Recognition of the RecR Toprim domain by a nanobody

The target was the Toprim domain of RecR, a recombination protein from Bifidobacterium adolescentis. Its binding site comprised two helical stretches and an adjoining loop, presenting hydrophobic side chains among polar and charged ones.

Target sequence: SVICVVEEPKDVMSIERTREYRGMYHVLGGVINPMANVQPSDLNIAKLIERLKDSEVKEVILALNPNVEGEATTSFLSQLLSQTDIKVTRLASGLP

Starting nanobody: EVQLQASGGGLVQAGGSLRLSCAASRSIEGIFGAGWYRQAPGKQRELVASIILEIRINYPDSVKGRFAISRDNAENTVYLQMNSLKPEDTAVYYCNTLLDVAGEFWGQGTQVTVSS

A model of the two together, with the target as the first chain:
Amino acid sequence: SVICVVEEPKDVMSIERTREYRGMYHVLGGVINPMANVQPSDLNIAKLIERLKDSEVKEVILALNPNVEGEATTSFLSQLLSQTDIKVTRLASGLP
Amino acid sequence: EVQLQASGGGLVQAGGSLRLSCAASRSIEGIFGAGWYRQAPGKQRELVASIILEIRINYPDSVKGRFAISRDNAENTVYLQMNSLKPEDTAVYYCNTLLDVAGEFWGQGTQVTVSS
Repeated sequence: SVICVVEEPKDVMSIERTREYRGMYHVLGGVINPMANVQPSDLNIAKLIERLKDSEVKEVILALNPNVEGEATTSFLSQLLSQTDIKVTRLASGLP
Repeated sequence: EVQLQASGGGLVQAGGSLRLSCAASRSIEGIFGAGWYRQAPGKQRELVASIILEIRINYPDSVKGRFAISRDNAENTVYLQMNSLKPEDTAVYYCNTLLDVAGEFWGQGTQVTVSS
């Protein structure tokens, strides 16, 4: 199965409106932002890792905003998940 | 700046064991993830063990059951216990960490040579 990672609950609605994604979502609750003192431990990443322990998930789609904070968060998650057997896809090339 | 020091490599006969250590040059907090990688001559670097937030541990099939990763947060050290070593395990082994400050840090490699 597939999990789509988003920043905020409202992003779920935006993706649902496309009617092109029918999988699960994970809401991070923010993005990494050194200027605002938001670190990875401040986000719902531990819960994401807990959900990924369930072997049913084979792909994670990173659907974060394409700004400095979103790219930093995408890079961190990509590096972290590269240490697993889970496929990581970025939404930058369009919807899955 | 955090520096990682990998140690414990050496020459060992097939079937033997080695324990690799990856120690930080200074106290670090917020280790989010840690991994061991290896690279043999002419090959790409590959992951051989990882531990994320002490929640998820991962090994590729080639080493599963033989290698074990662990960490000691009090000593800022990540370990790789390698058992039942085979000649194909011969490589330079590297460790890395992913810290809560959104940084990835790599250690210098340590050579592991397994004779047939």

Nothing was tested at the bench, and all structures and effects on binding were computational predictions. Residues are numbered sequentially along each chain, rather than by an antibody scheme. Each mutant was compared with the template, the best design up to that point. Replacements always refer to the binder.

1. L53R/L98F altered two leucines: L53 in CDR2 lay against target A46, and L98 in CDR3 against target F76, Q79 and L80. The pair was predicted to weaken binding greatly, and the template was kept. No reliable pose emerged. A charge near a nonpolar patch or a ring too bulky for the leucine's place could have been responsible.

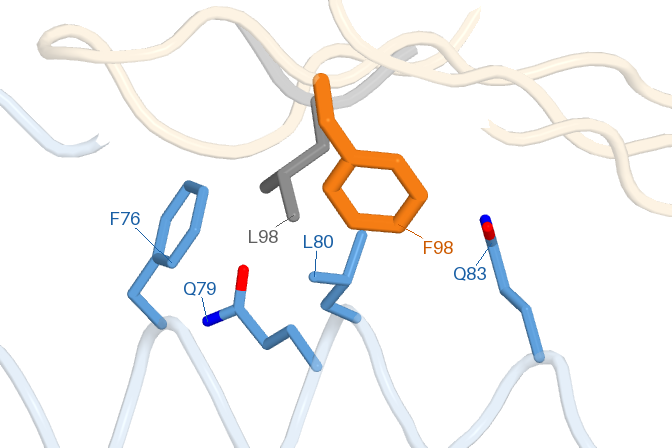
L98F overlaid on the template's pose near target F76, Q79, L80 and Q83, with the old side chain gray, the new one orange and target residues blue. These views use one predicted model apiece and draw its polar contacts as dashes; only those that persist from model to model count as bonds in the text.

2. A102D/E104L changed CDR3, where A102 had no persistent contact and E104 only grazed target Q79. The predicted verdict was beneficial, and the mutant became the template. D102 still lacked a steady partner and L104 only brushed Q79, so direct contacts did not explain the gain.

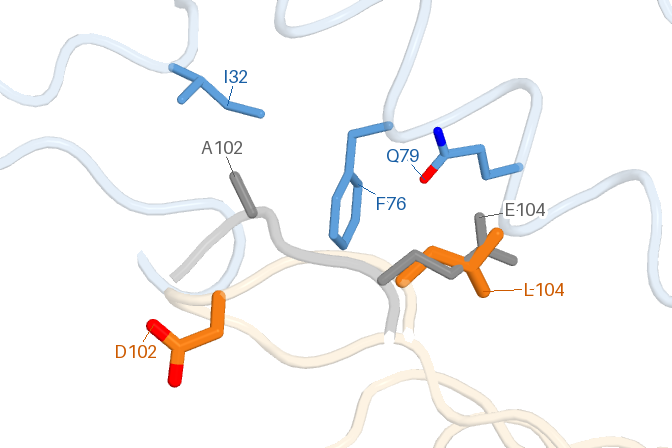
A102D and E104L near target I32, F76 and Q79.

3. L98D/L104M replaced the leucine resting on target F76, Q79 and L80 and the one at the edge of Q79. The mutant showed a large loss in computed affinity and was discarded. It had no dependable pose. The cost of burying a carboxylate against hydrophobic side chains made L98D the likelier cause.

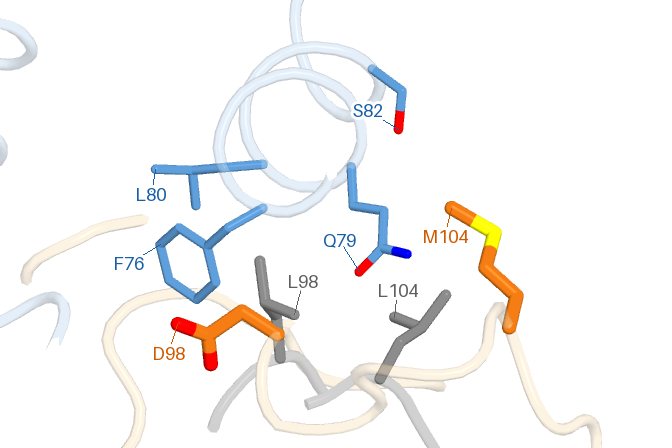
L98D and L104M overlaid on the template's pose near target F76, Q79, L80 and S82.

4. F32Y/N58F involved F32 in CDR1, which touched target P40, S41, I45, F76 and L80, and N58 in CDR2, which met target T84. The pair made the binder superior to the template in predicted binding and was adopted. Y32 kept P40 and F76, F58 lay against D85, and binder D100 lost its hydrogen bonds to target S41. New packing by binder L47, I52 and L53 suggested a more favorable seating overall.

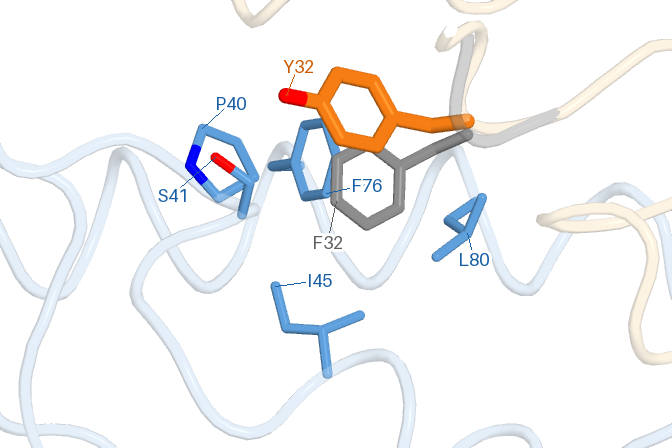
F32Y beside target P40, S41, I45, F76 and L80.

5. R56L/V101T removed a CDR2 arginine that formed a salt bridge with target D85, hydrogen-bonded to the backbone of target L52 and touched that residue, K53 and I86. In CDR3, V101 rested on target I32 and P40. The replacements strengthened modelled binding and were carried forward. L56 packed against target I49 and K53, while T101 kept the valine's partners. Nonpolar packing may have been worth more here than the salt bridge.

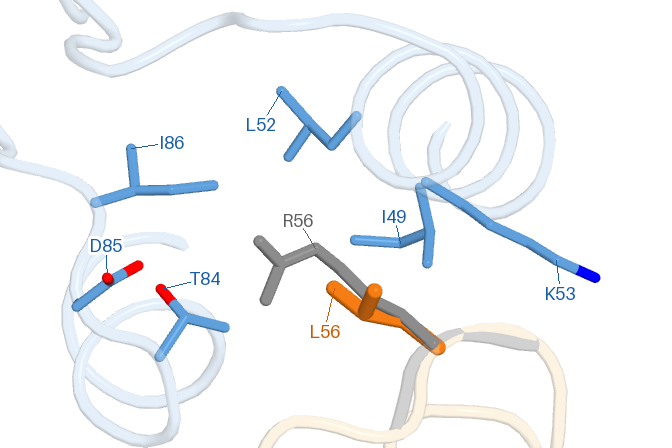
R56L among target I49, L52, K53, T84, D85 and I86.

6. S50I/L98M changed a CDR2 serine hydrogen-bonded to the backbone of target Q83, along with the leucine on target F76, Q79 and L80. The computed verdict was strongly detrimental, and the template stood. M98 retained all those partners, but I50 could not make the hydrogen bond, and binder Y37 displaced N96 as a bonding partner of Q83. The missing hydroxyl was a plausible cause, although methionine's flexibility might also have cost something.

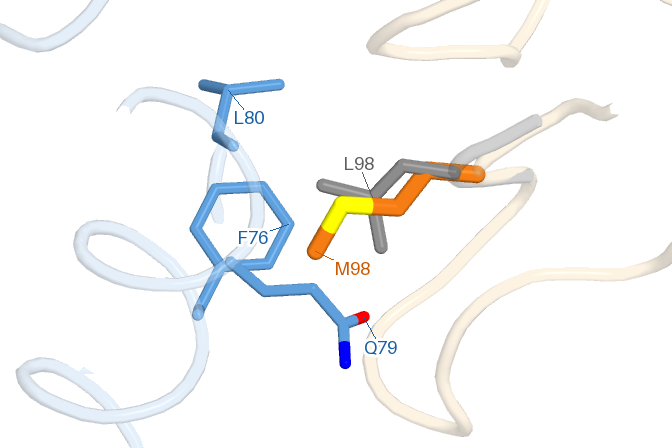
L98M against target F76, Q79 and L80.

7. A34Y/F58N enlarged a CDR1 alanine that scarcely reached target Q83 and removed the ring lying on target T84 and D85. Predicted affinity fell relative to the template, which was retained. Y34 added no real contact, and N58 touched only T84. This was consistent with a useful ring at 58, though the tyrosine could have shared the blame.

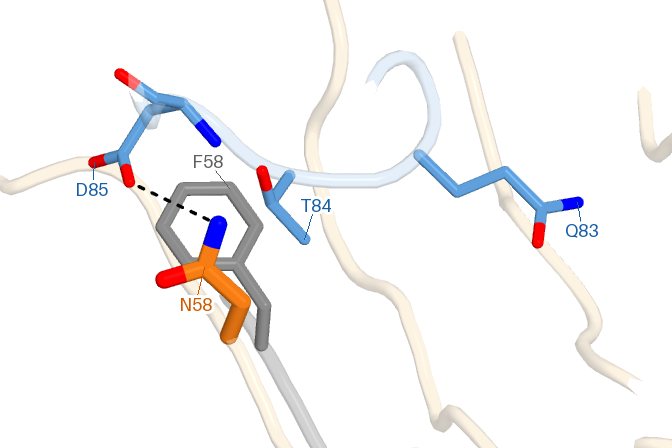
F58N beside target Q83, T84 and D85.

8. I52R/L104F replaced a CDR2 isoleucine packed against target I49, L80 and Q83, and a leucine that by now lay on target Q79 and bonded to it through its backbone. The mutant was predicted to be an inferior binder and was set aside. R52 hydrogen-bonded to the backbone of target L80 and S82 but left I49, and F104 lost the bond to Q79. The new polar contacts apparently failed to repay these losses.

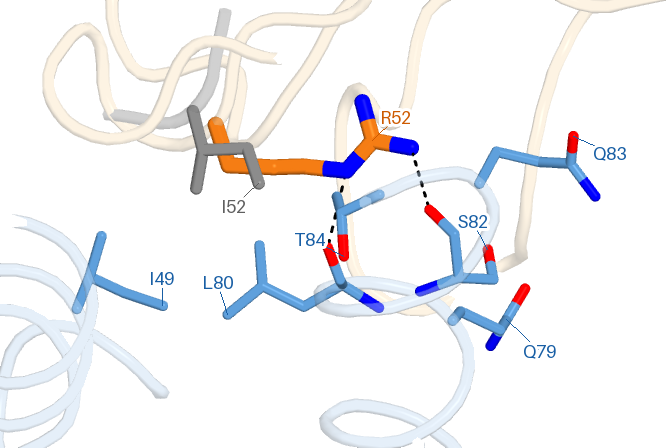
I52R among target I49, Q79, L80, S82, Q83 and T84.

9. G35F/T101V put a ring on a CDR1 glycine just within reach of target Q83 and replaced the threonine touching target I32 and P40. The pair sharply weakened predicted binding and was dropped. F35 pressed on Q83, whose hydrogen bond again passed from binder N96 to Y37, and V101 kept only target I32. Since earlier templates had tolerated valine, crowding by F35 seemed the better explanation.

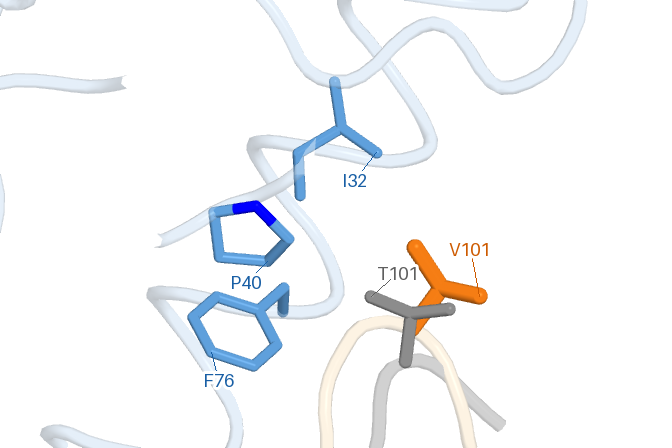
T101V near target I32, P40 and F76.

10. Y32K/G33L altered neighbors in CDR1: the tyrosine on target P40 and F76, and a glycine that skimmed target L80 and Q83. The model's verdict was highly detrimental, leaving the template in place. K32 lost P40, L33 packed against L80 and Q83, and binder L104 lost its backbone bond to target Q79. Lysine was probably a poor substitute for a flat ring, and leucine may have been too large.

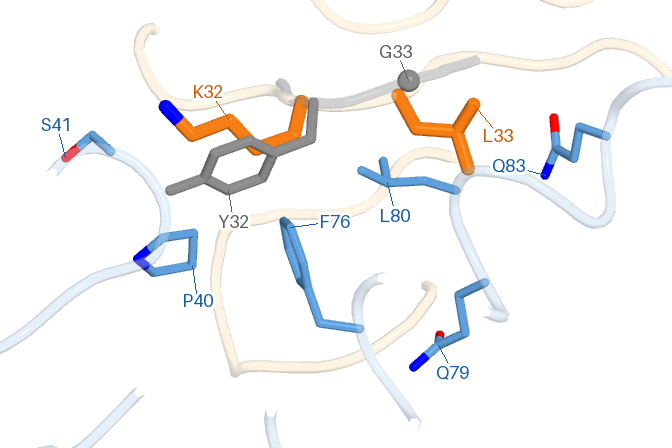
Y32K and G33L near target P40, S41, F76, Q79, L80 and Q83.

11. Y32S/L53I shortened the residue covering target P40 and F76 and reshaped the leucine then lying across target I45, A46 and I49. Expected affinity fell far below that of the template, and neither replacement was kept. S32 held only F76, while I53 merely grazed target I45, I49 and L80. Both changes thinned the hydrophobic packing, which probably accounted for the loss.

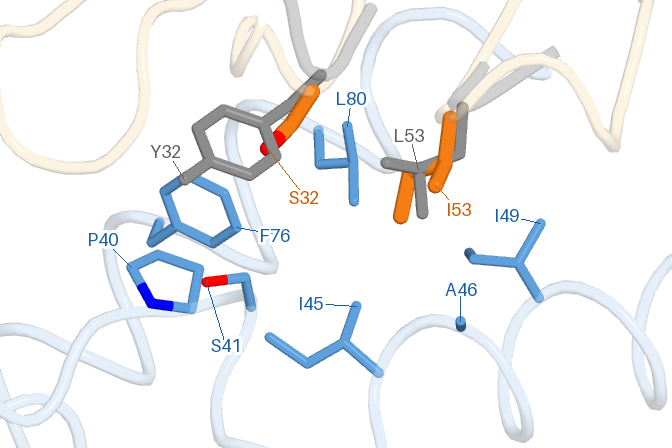
Y32S and L53I near target P40, I45, A46, I49 and F76.

12. G33S/A34V modestly enlarged two residues that hardly touched target Q83, the glycine also skirting target L80. The mutant was on par with the template in predicted binding and did not replace it. S33 hydrogen-bonded to Q83, and V34 remained marginal. Binder Y32 gained packing while L53 and T101 lost some, so the effects may have cancelled.

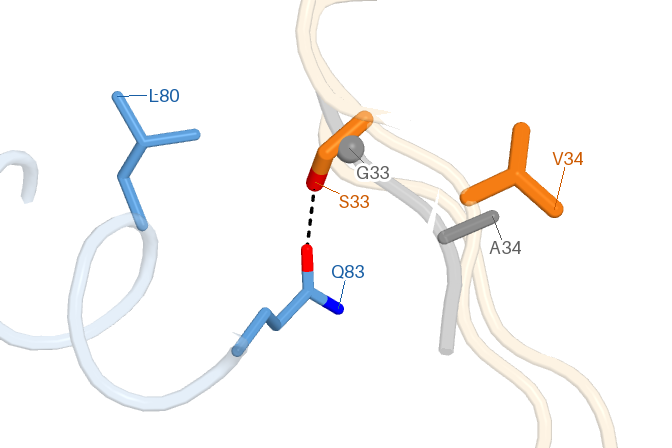
G33S and A34V beside target L80 and Q83.

13. S50A/L53R removed the hydroxyl bonded to the backbone of target Q83 and changed the leucine on target I45, A46 and I49. Modelled binding weakened severely, and the template was kept. As in the earlier mutant containing R53, no credible pose was found. This suggested that the nonpolar patch disfavored arginine, although the lost serine bond could also have mattered.

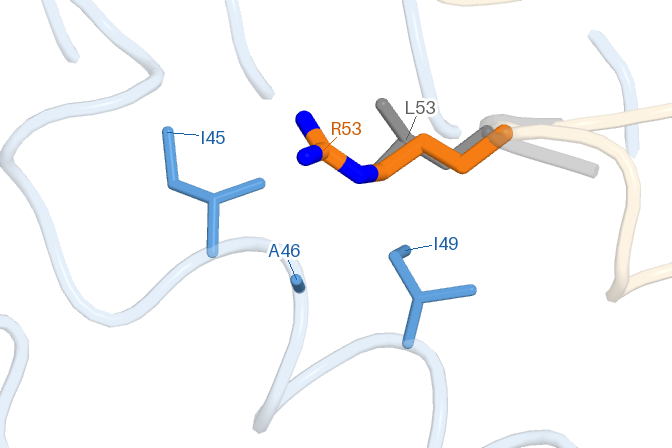
L53R overlaid on the template's pose near target I45, A46 and I49.

14. A34L/G103E changed peripheral residues in CDR1 and CDR3 that lightly touched target Q83 and Q79, respectively. The predicted verdict was beneficial, and this mutant became the template. L34 remained marginal and E103 had no steady contact. Binder Y32, however, gained target L80 and a hydrogen bond to the backbone of target S41, while N96 lost its bond to Q83. The benefit was probably indirect, perhaps through loop shape.

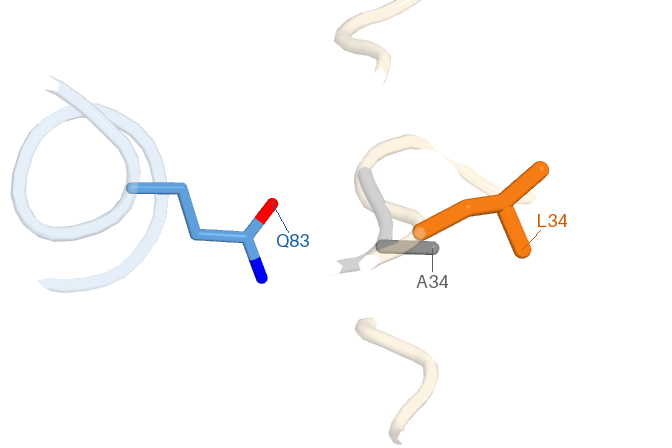
A34L near target Q83.

15. G33T/D102T replaced the glycine bordering target L80 and Q83, and an aspartate that now hydrogen-bonded to target S75 and Q79 and touched F76. Computed affinity was about level with the template, which stayed. T33 packed against L80 and Q83 and bonded to the latter, whereas T102 kept only a backbone bond to Q79. Gains at one position may have offset losses at the other.

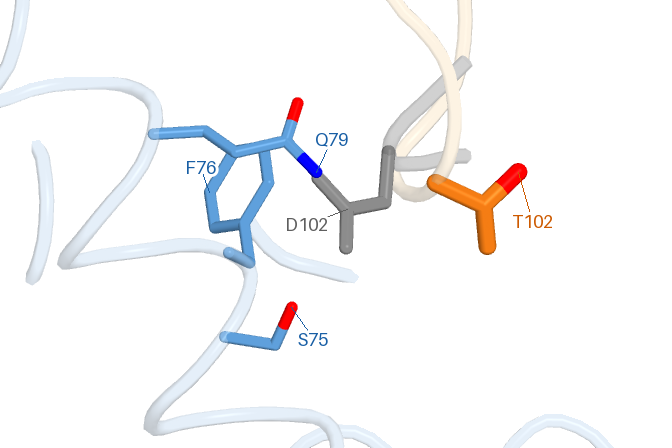
D102T beside target S75, F76 and Q79.

16. G33T/I57T paired the same glycine replacement, next to target L80 and Q83, with one at a CDR2 isoleucine lacking any lasting target contact. The mutant was predicted to be a far inferior binder and was discarded. T33 made the same contacts as before, and T57 made no steady ones. Comparison with the preceding mutant pointed to I57T, possibly because isoleucine supported the loop, but the contacts offered no explanation.

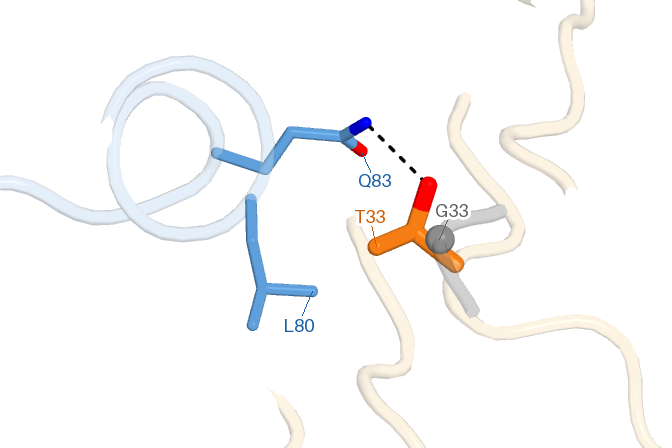
G33T beside target L80 and Q83.

17. F58Y/L104A added a hydroxyl to the ring on target T84 and D85 and trimmed the leucine on target Q79. The pair markedly weakened predicted binding and was not adopted. Y58 kept both partners, but A104 scarcely reached Q79, and binder D102 lost its backbone bond to that residue. A loosened CDR3 seemed the likelier cause, though the hydroxyl was not tested alone.

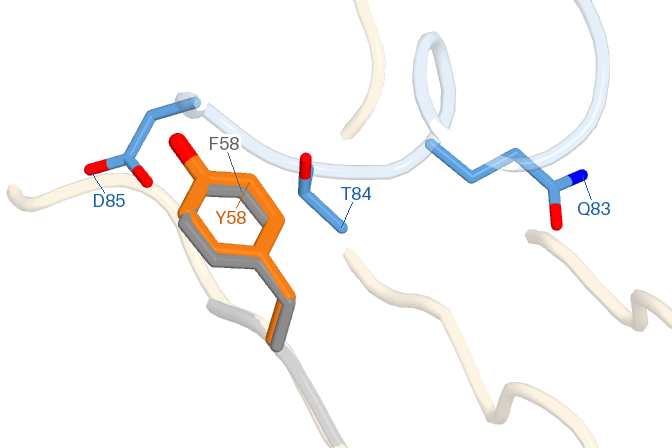
F58Y beside target Q83, T84 and D85.

The best design was mutant 14, which carried F32Y/A34L/R56L/N58F/V101T/A102D/G103E/E104L. It was predicted to bind far better than the starting nanobody, with a confidently modelled interface.

Final sequence: EVQLQASGGGLVQAGGSLRLSCAASRSIEGIYGLGWYRQAPGKQRELVASIILEILIFYPDSVKGRFAISRDNAENTVYLQMNSLKPEDTAVYYCNTLLDTDELFWGQGTQVTVSS

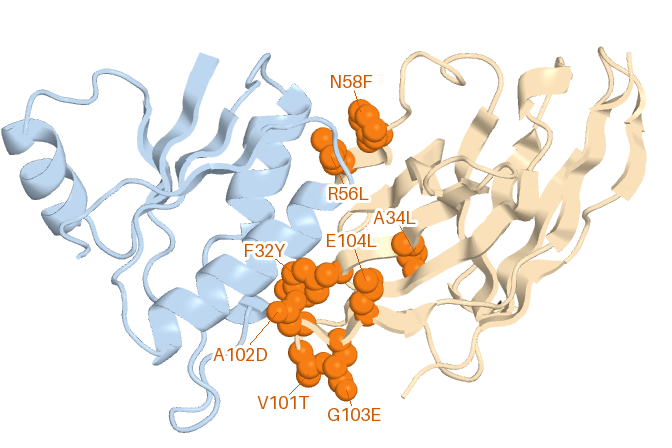
The final complex, with the target pale blue, the binder pale orange and the side chains that differ from the start shown as orange spheres.

Because replacements came in pairs, preferences at single positions remained inferences. The predictions favored hydrophobic coverage of both helical stretches: an aromatic residue at binder position 32 over target P40, F76 and L80, leucine at 98 against target F76, Q79 and L80, and aliphatic I52, L53, I55 and L56 along the target surface from A46 to K53. At the margins they favored phenylalanine at 58 on target T84 and D85, and leucine at 104 on target Q79. Polar anchors came from binder S50, bonded to the backbone of target Q83, and D102, bonded to target S75 and Q79.

The predictions disfavored mutants with charges at binder positions 32, 52, 53 or 98, bulky side chains at 33 or 35, no hydroxyl at 50, or small residues at 32 or 104. They also favored retaining L34, I57 and E103, which made little contact with the target but may have shaped the loops that did.